The target was a DNA-binding protein from Acidobacteriota, possibly a single domain of it.

Target sequence: MNPAADWLKQAERDLAAASDSAANGHHEWAAFQAQQCAEKAVKALVQALHGTVLGHAITEILRGLPTSVPVPATLFDNAYELDKVYVMGCYRNEFASGWPADYFTEKTSRELFAHAKQVLEFCRSQIP

Starting nanobody, numbered sequentially along the chain: EVQLVESGGGLVQAGGSLRLSCVASGIIIDDDVMAWYRQPPGNERDWVATIYRELTMYADSVKGRFTVSRDNAKNTLYLQMNSLEPEDTATYYCWDFEEQIWGQGTLVTVSS

All structures and binding outcomes here are computed predictions, with no experimental measurements behind them.

The replacement V33T greatly weakened the predicted interaction relative to the starting nanobody, which served as the reference. In the binder's CDR1, V33 had rested against target L15 and F113, whereas the variant could not be placed reliably on the target. Threonine is about the size of valine but trades a methyl for a hydroxyl, which probably suited this nonpolar patch poorly.

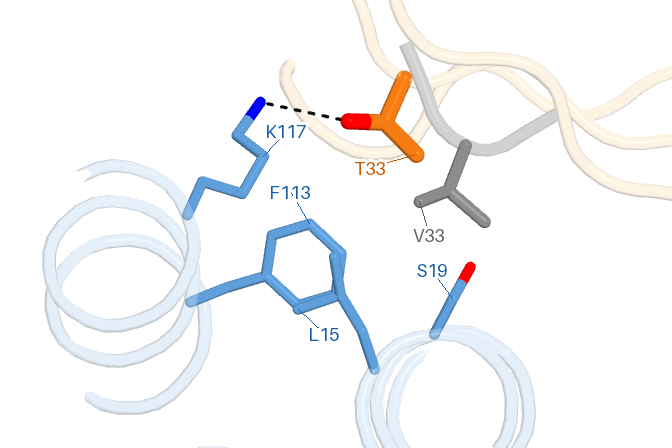
V33T near target L15, S19, F113 and K117, with the old side chain gray, the new one orange and target residues blue. In every panel, a dashed line is a polar contact in that particular model; some don't hold up in repeat predictions, and the text doesn't count them.

Predicted binding after V33T+E98D was far worse than that of the reference. Binder E98, in CDR3, had lain against target F113 and formed a salt bridge with K117. Aspartate keeps that charge on a shorter arm, but no dependable complex emerged. Because V33T alone had done similar damage, the result said little about E98D.

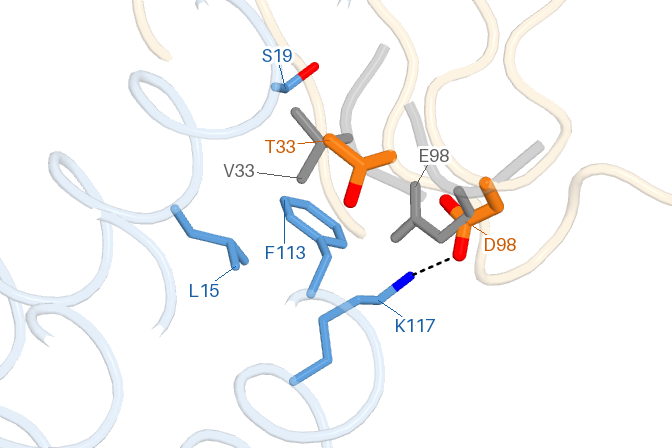
V33T+E98D beside target L15, S19, F113 and K117.

The expected effect of D32H+F97E on affinity was strongly detrimental. Binder D32, in CDR1, had only grazed target K117, while F97, in CDR3, had covered target A18, S19, A22 and F113. The variant's binding mode was unresolved. Burying a carboxylate on that largely nonpolar surface would plausibly be costly, although either replacement could have contributed.

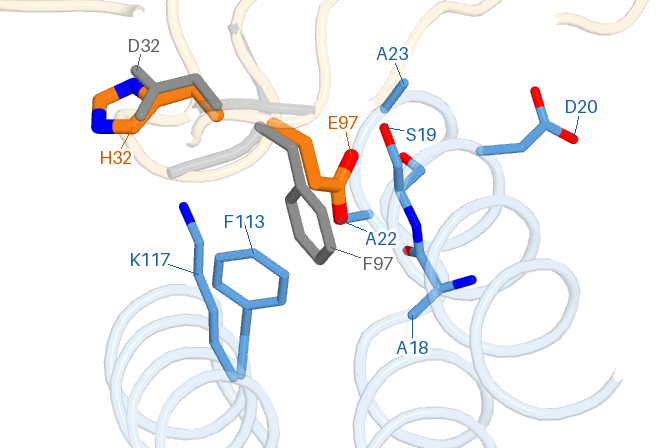
D32H+F97E overlaid on the reference pose, with target A18, S19, A22, F113 and K117.

D31H+V33F sharply weakened the modelled interaction and left no trustworthy pose. Binder D31, in CDR1, had made a backbone hydrogen bond with target K117. A phenyl ring at position 33 may have been too bulky for the space valine filled against target L15 and F113, but its effect could not be separated from that of the histidine.

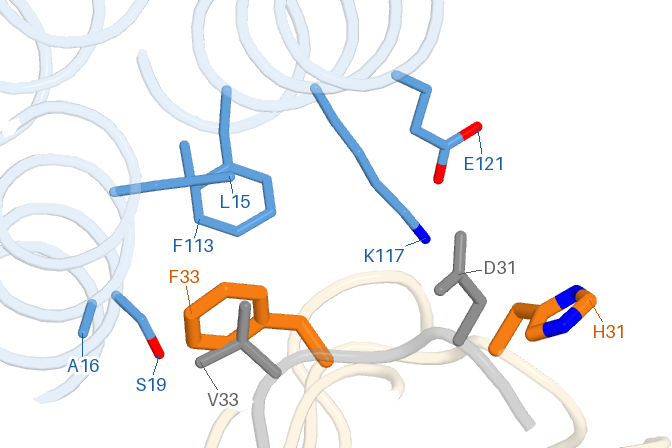
D31H+V33F near target L15, F113, K117 and E121.

With D31L, computed binding fell far below that of the reference, and the nanobody had no well-defined position. A backbone hydrogen bond such as the one to target K117 need not depend on the side chain, so the original contact did not explain the loss.

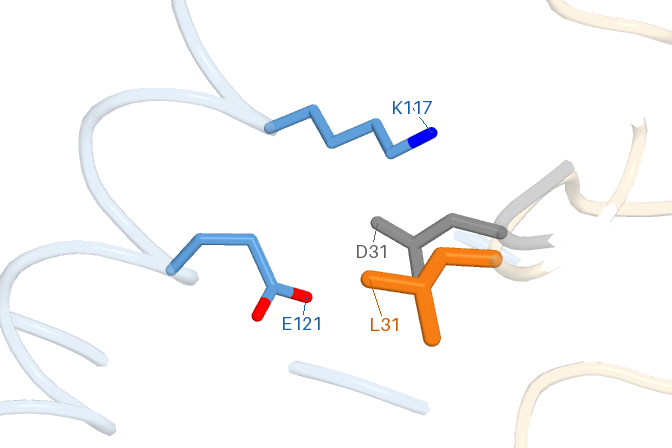
D31L beside target K117 and E121.

The effect of F97W+E98V on predicted affinity was severely detrimental, with no credible complex. Tryptophan enlarged the binder ring that had fitted against target A18, S19, A22 and F113, while valine removed the charge paired with target K117. Crowding, loss of the salt bridge or both may have been responsible.

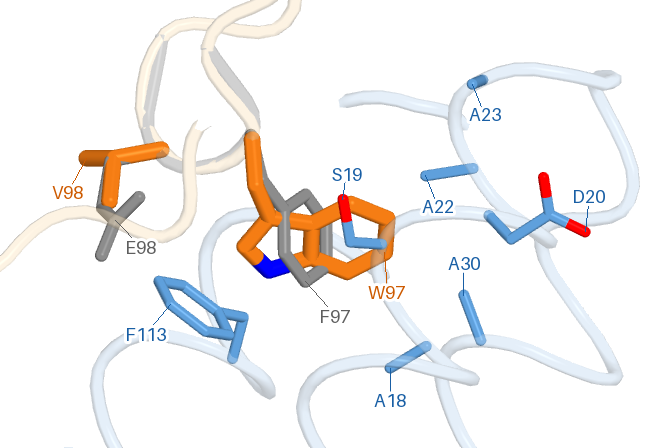
F97W+E98V superimposed on the reference pose, with target A18, S19, A22 and F113.

W95F greatly weakened the predicted interaction. In the binder's CDR3, W95 had hydrogen-bonded to target S19 and leaned on A22 and A23; the variant could not be positioned with confidence. Phenylalanine is smaller and lacks the indole NH, which suggested that the site needed the hydrogen bond, the broader ring or both.

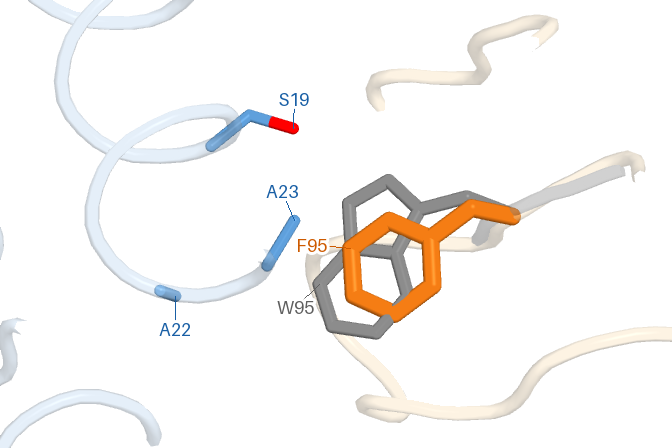
W95F laid onto the reference pose, beside target S19, A22 and A23.

Modelled binding after D32E was much poorer than that of the reference, and the pose became uncertain. The replacement kept the charge and added only a methylene to a binder residue that had scarcely reached target K117. That marginal contact did not account for so large a change.

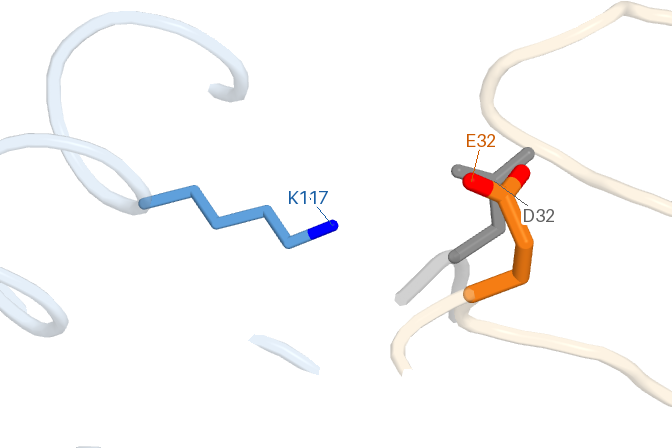
D32E next to target K117.

The expected effect of D31A+L55P on affinity was strongly beneficial, and this variant became the reference. Binder A31 kept the backbone hydrogen bond with target K117, and P55, in CDR2, met target E12 as leucine had. New packing appeared elsewhere: binder T50 against target A16, binder Y52 against target E12, and binder E98 against target K117.

A small residue at 31 or a conformationally restricted proline at 55 may have helped the loops settle against the target helices. Neither was tested alone, but the result showed that aspartate at 31 was dispensable in this setting, despite the earlier loss with leucine.

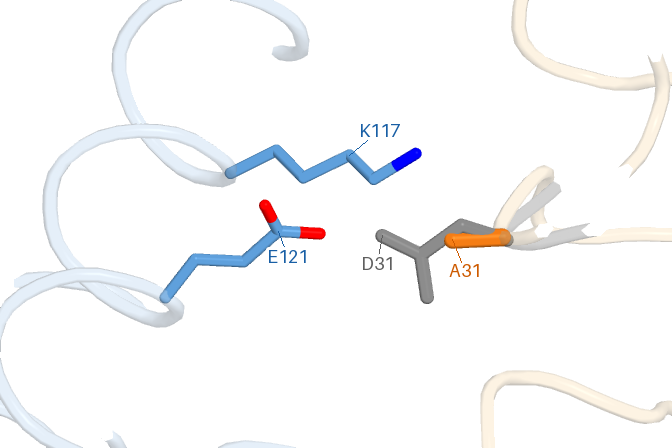
D31A beside target K117 and E121.

F97D+E98M greatly weakened the computed interaction relative to the new reference and gave no reliable pose. Aspartate put a charge where the binder's phenyl ring had covered target A18, S19, A22 and F113, echoing F97E. Methionine could not reproduce the salt bridge from binder E98 to target K117. Either change was a plausible cause.

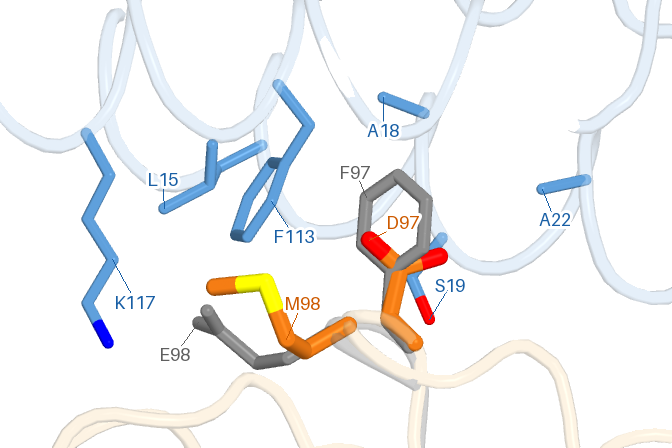
F97D+E98M overlaid on the reference pose, with target A18, S19, A22, F113 and K117.

Predicted binding after F97M was better than that of the reference, and the replacement was carried forward. Binder M97 retained contact with target S19, A22 and F113 but no longer reached A18. Elsewhere, binder M57 gained contact with target A16, binder Y52 drew away from target E12 and L120, and binder E98 lost a backbone hydrogen bond with target R110.

The gain was thus hard to read from the contacts alone. A flexible, nonpolar thioether may simply have conformed to the helical surface better than a rigid ring.

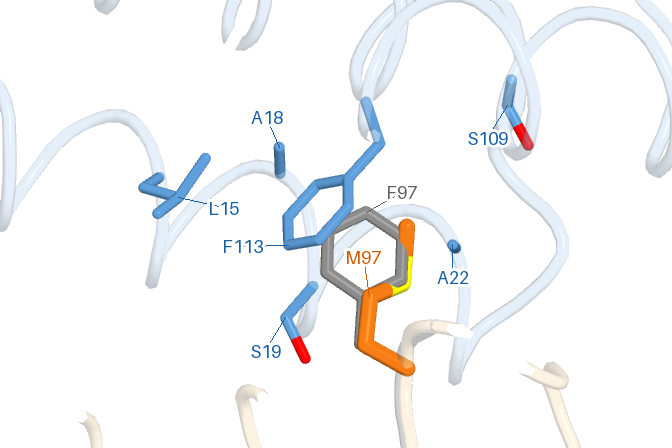
F97M among target L15, A18, S19, A22, S109 and F113.

The effect of E98D+E99F on modelled affinity was beneficial, and both replacements entered the reference. Binder D98 kept the salt bridge to target K117 and the contact with F113, while regaining packing against K117 and the backbone hydrogen bond with R110. Binder Y52 also moved into closer contact with target E121, although binder M57 left target R13 and A16.

Position 99, in CDR3, only skimmed target E106 and R110 before and after. The shorter acid may have drawn the loop closer, or removing a negative charge near target E106 may have helped; the two effects were not separated.

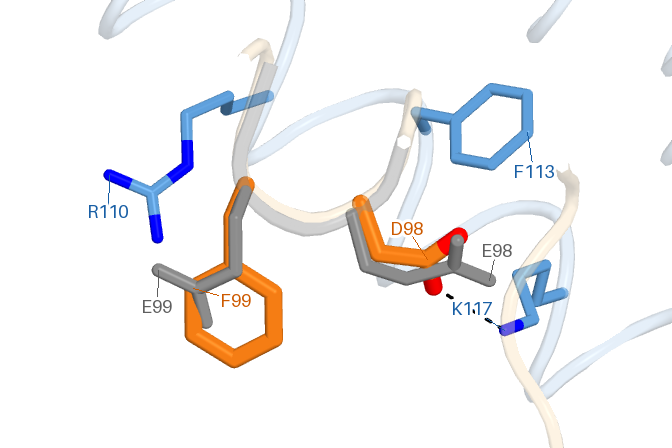
E98D+E99F near target R110, F113 and K117.

D32A+Y52F greatly weakened the predicted interaction. In the binder's CDR2, F52 still lay against target L15, K117 and E121 and now reached L120, but the tyrosine's hydrogen bond to E121 was gone. Binder D98 also lost contact with target F113, and new contacts from binder M57 did not compensate. Alanine at 32, like aspartate, hardly met target K117.

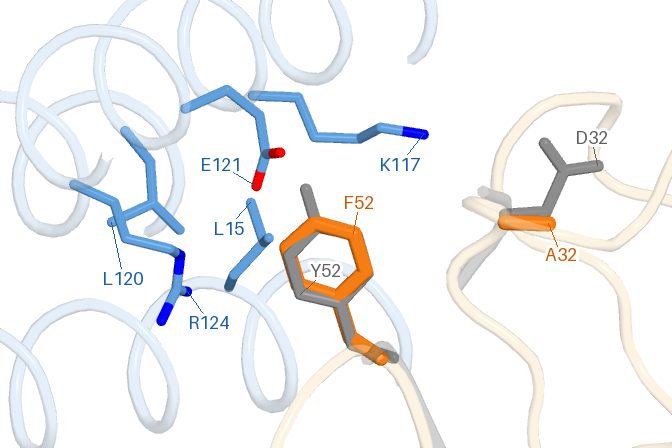
D32A+Y52F with target L15, K117, L120, E121 and R124.

Computed binding after Y52E+F99H was far worse than that of the reference, with no convincing pose. Glutamate removed the binder ring that had rested on target L15, K117 and E121, and probably introduced repulsion from E121. Binder F99 had been peripheral, though a contribution from histidine could not be excluded.

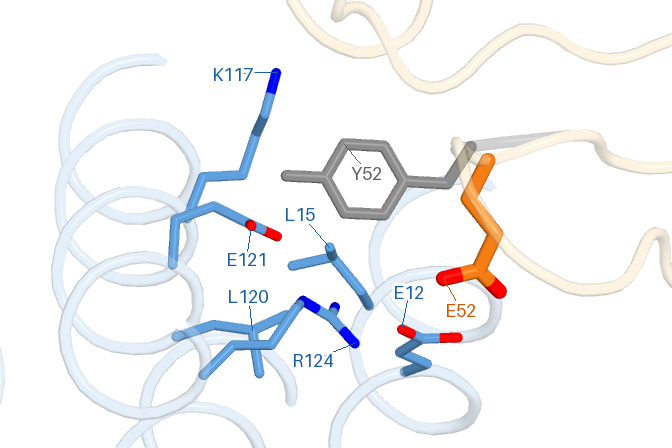
Y52E laid onto the reference pose, near target L15, K117, L120 and E121.

The expected effect of Y52F alone on affinity was detrimental. The ring stayed against target L15, K117 and E121, but without its hydroxyl it could not hydrogen-bond to E121, the likeliest cause of the decline. Packing was also lost between binder R53 and target R124, and between binder D98 and target F113. The penalty was smaller than with D32A+Y52F, implying that D32A had added harm of its own.

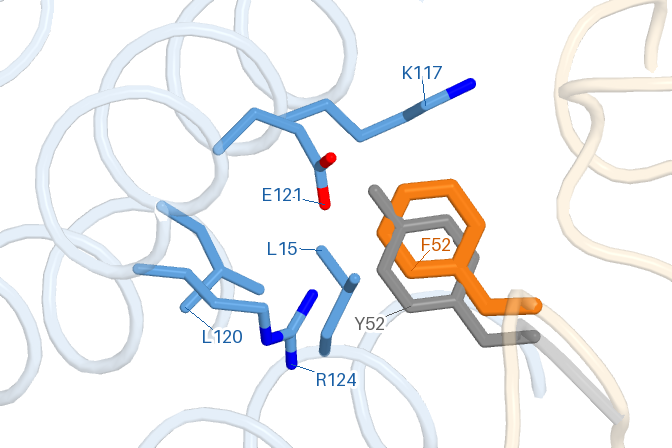
Y52F beside target L15, K117, L120, E121 and R124.

R53I+F99R weakened the modelled interaction. Binder R53, in CDR2, had formed a salt bridge with target E121 while lying against the like-charged R124. Isoleucine removed that possible repulsion but gave up the bridge and barely reached R124. Binder R99 remained at the margin near target E106 and R110, and neighboring D98 lost its backbone bond with target R110 and its contact with F113. The salt bridge may have been worth the nearby like charge, although F99R could have shared in the loss.

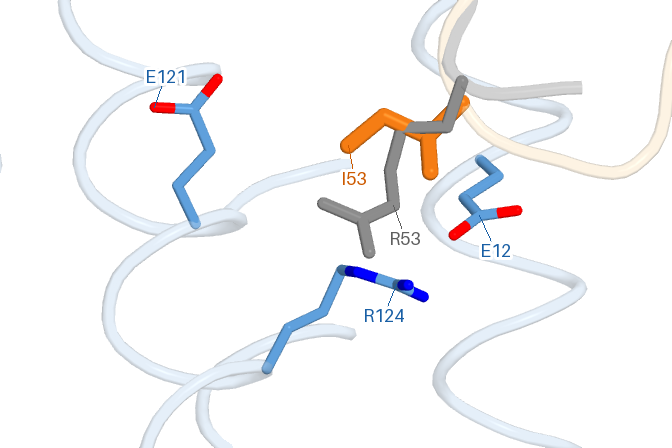
R53I near target E12, E121 and R124.

With Y52E+D98N, predicted binding was far below that of the reference, and no dependable complex formed. Glutamate again replaced the binder's hydrogen-bonding ring with an acid beside target E121. Asparagine preserved the approximate shape of binder D98 but not the charge that paired with target K117. Both changes probably eroded electrostatic complementarity, in unknown proportions.

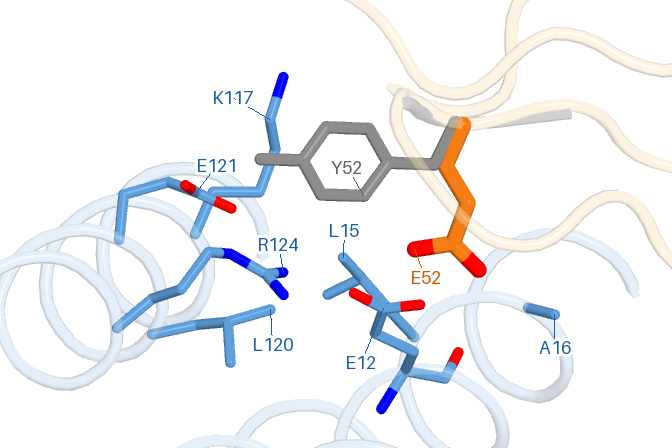
Y52E superimposed on the reference pose, with target E12, L15, A16, K117 and E121.

The effect of M97Q+F99Y on computed affinity was strongly detrimental. Binder Q97 touched target S19 and F113 but lost A22, while binder Y99 only brushed target R110. Between them, D98 lost its packing against target F113 and K117. Glutamine resembles methionine in length, so its polar amide was a likely liability, although it was not tested alone.

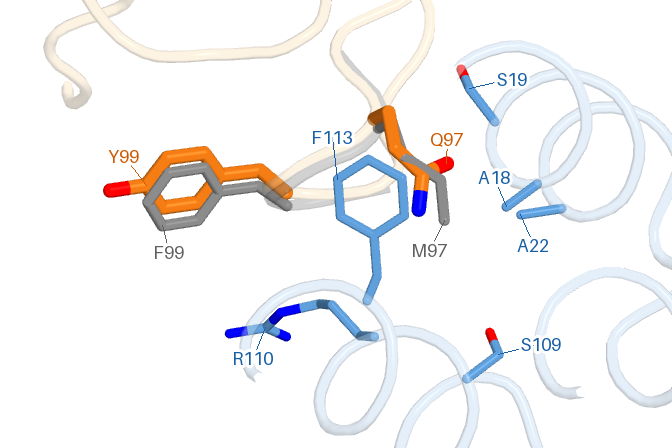
M97Q+F99Y among target A18, S19, A22, S109, R110 and F113.

The best design overall carried D31A+L55P+F97M+E98D+E99F. It had a confidently modelled interface and was predicted to bind far better than the starting nanobody.

Final sequence: EVQLVESGGGLVQAGGSLRLSCVASGIIIDADVMAWYRQPPGNERDWVATIYREPTMYADSVKGRFTVSRDNAKNTLYLQMNSLEPEDTATYYCWDMDFQIWGQGTLVTVSS

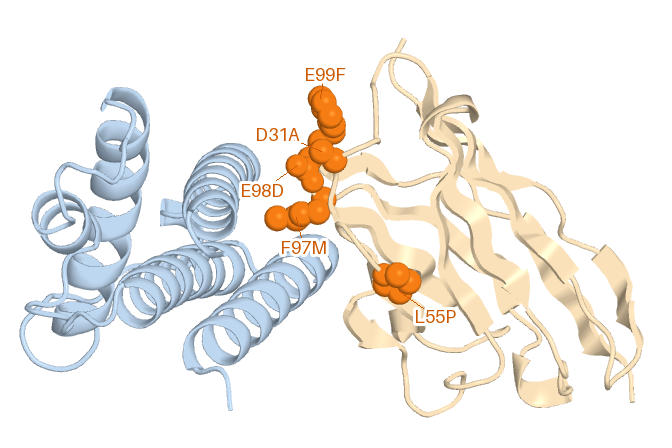
The whole final complex, with the target pale blue, the binder pale orange and side chains that differ from the start as orange spheres.

On this helical face, the predictions favored a closely fitted nonpolar center with specific polar contacts around it. The center, at target L15, S19, A22, A23 and F113, was best served by valine at binder position 33, tryptophan at 95 and flexible methionine at 97. Beside it, target E121 favored a hydrogen-bonding tyrosine at binder position 52 and apparently arginine at 53, while target K117 was matched by an acid at binder position 98. Alanine at 31 with proline at 55, and aspartate at 98 with phenylalanine at 99, were supported only as pairs. Binder Y37, T50, Q100 and W102 also contacted the target but were never varied.

The predictions argued most directly against a hydroxyl at binder position 33, a smaller ring at 95, loss of the hydroxyl at 52, leucine at 31 and replacement of D32, despite its marginal contact. Combined replacements further suggested avoiding bulk at 33, charged, polar or oversized side chains at 97, an acid at 52 and a neutral residue at 98.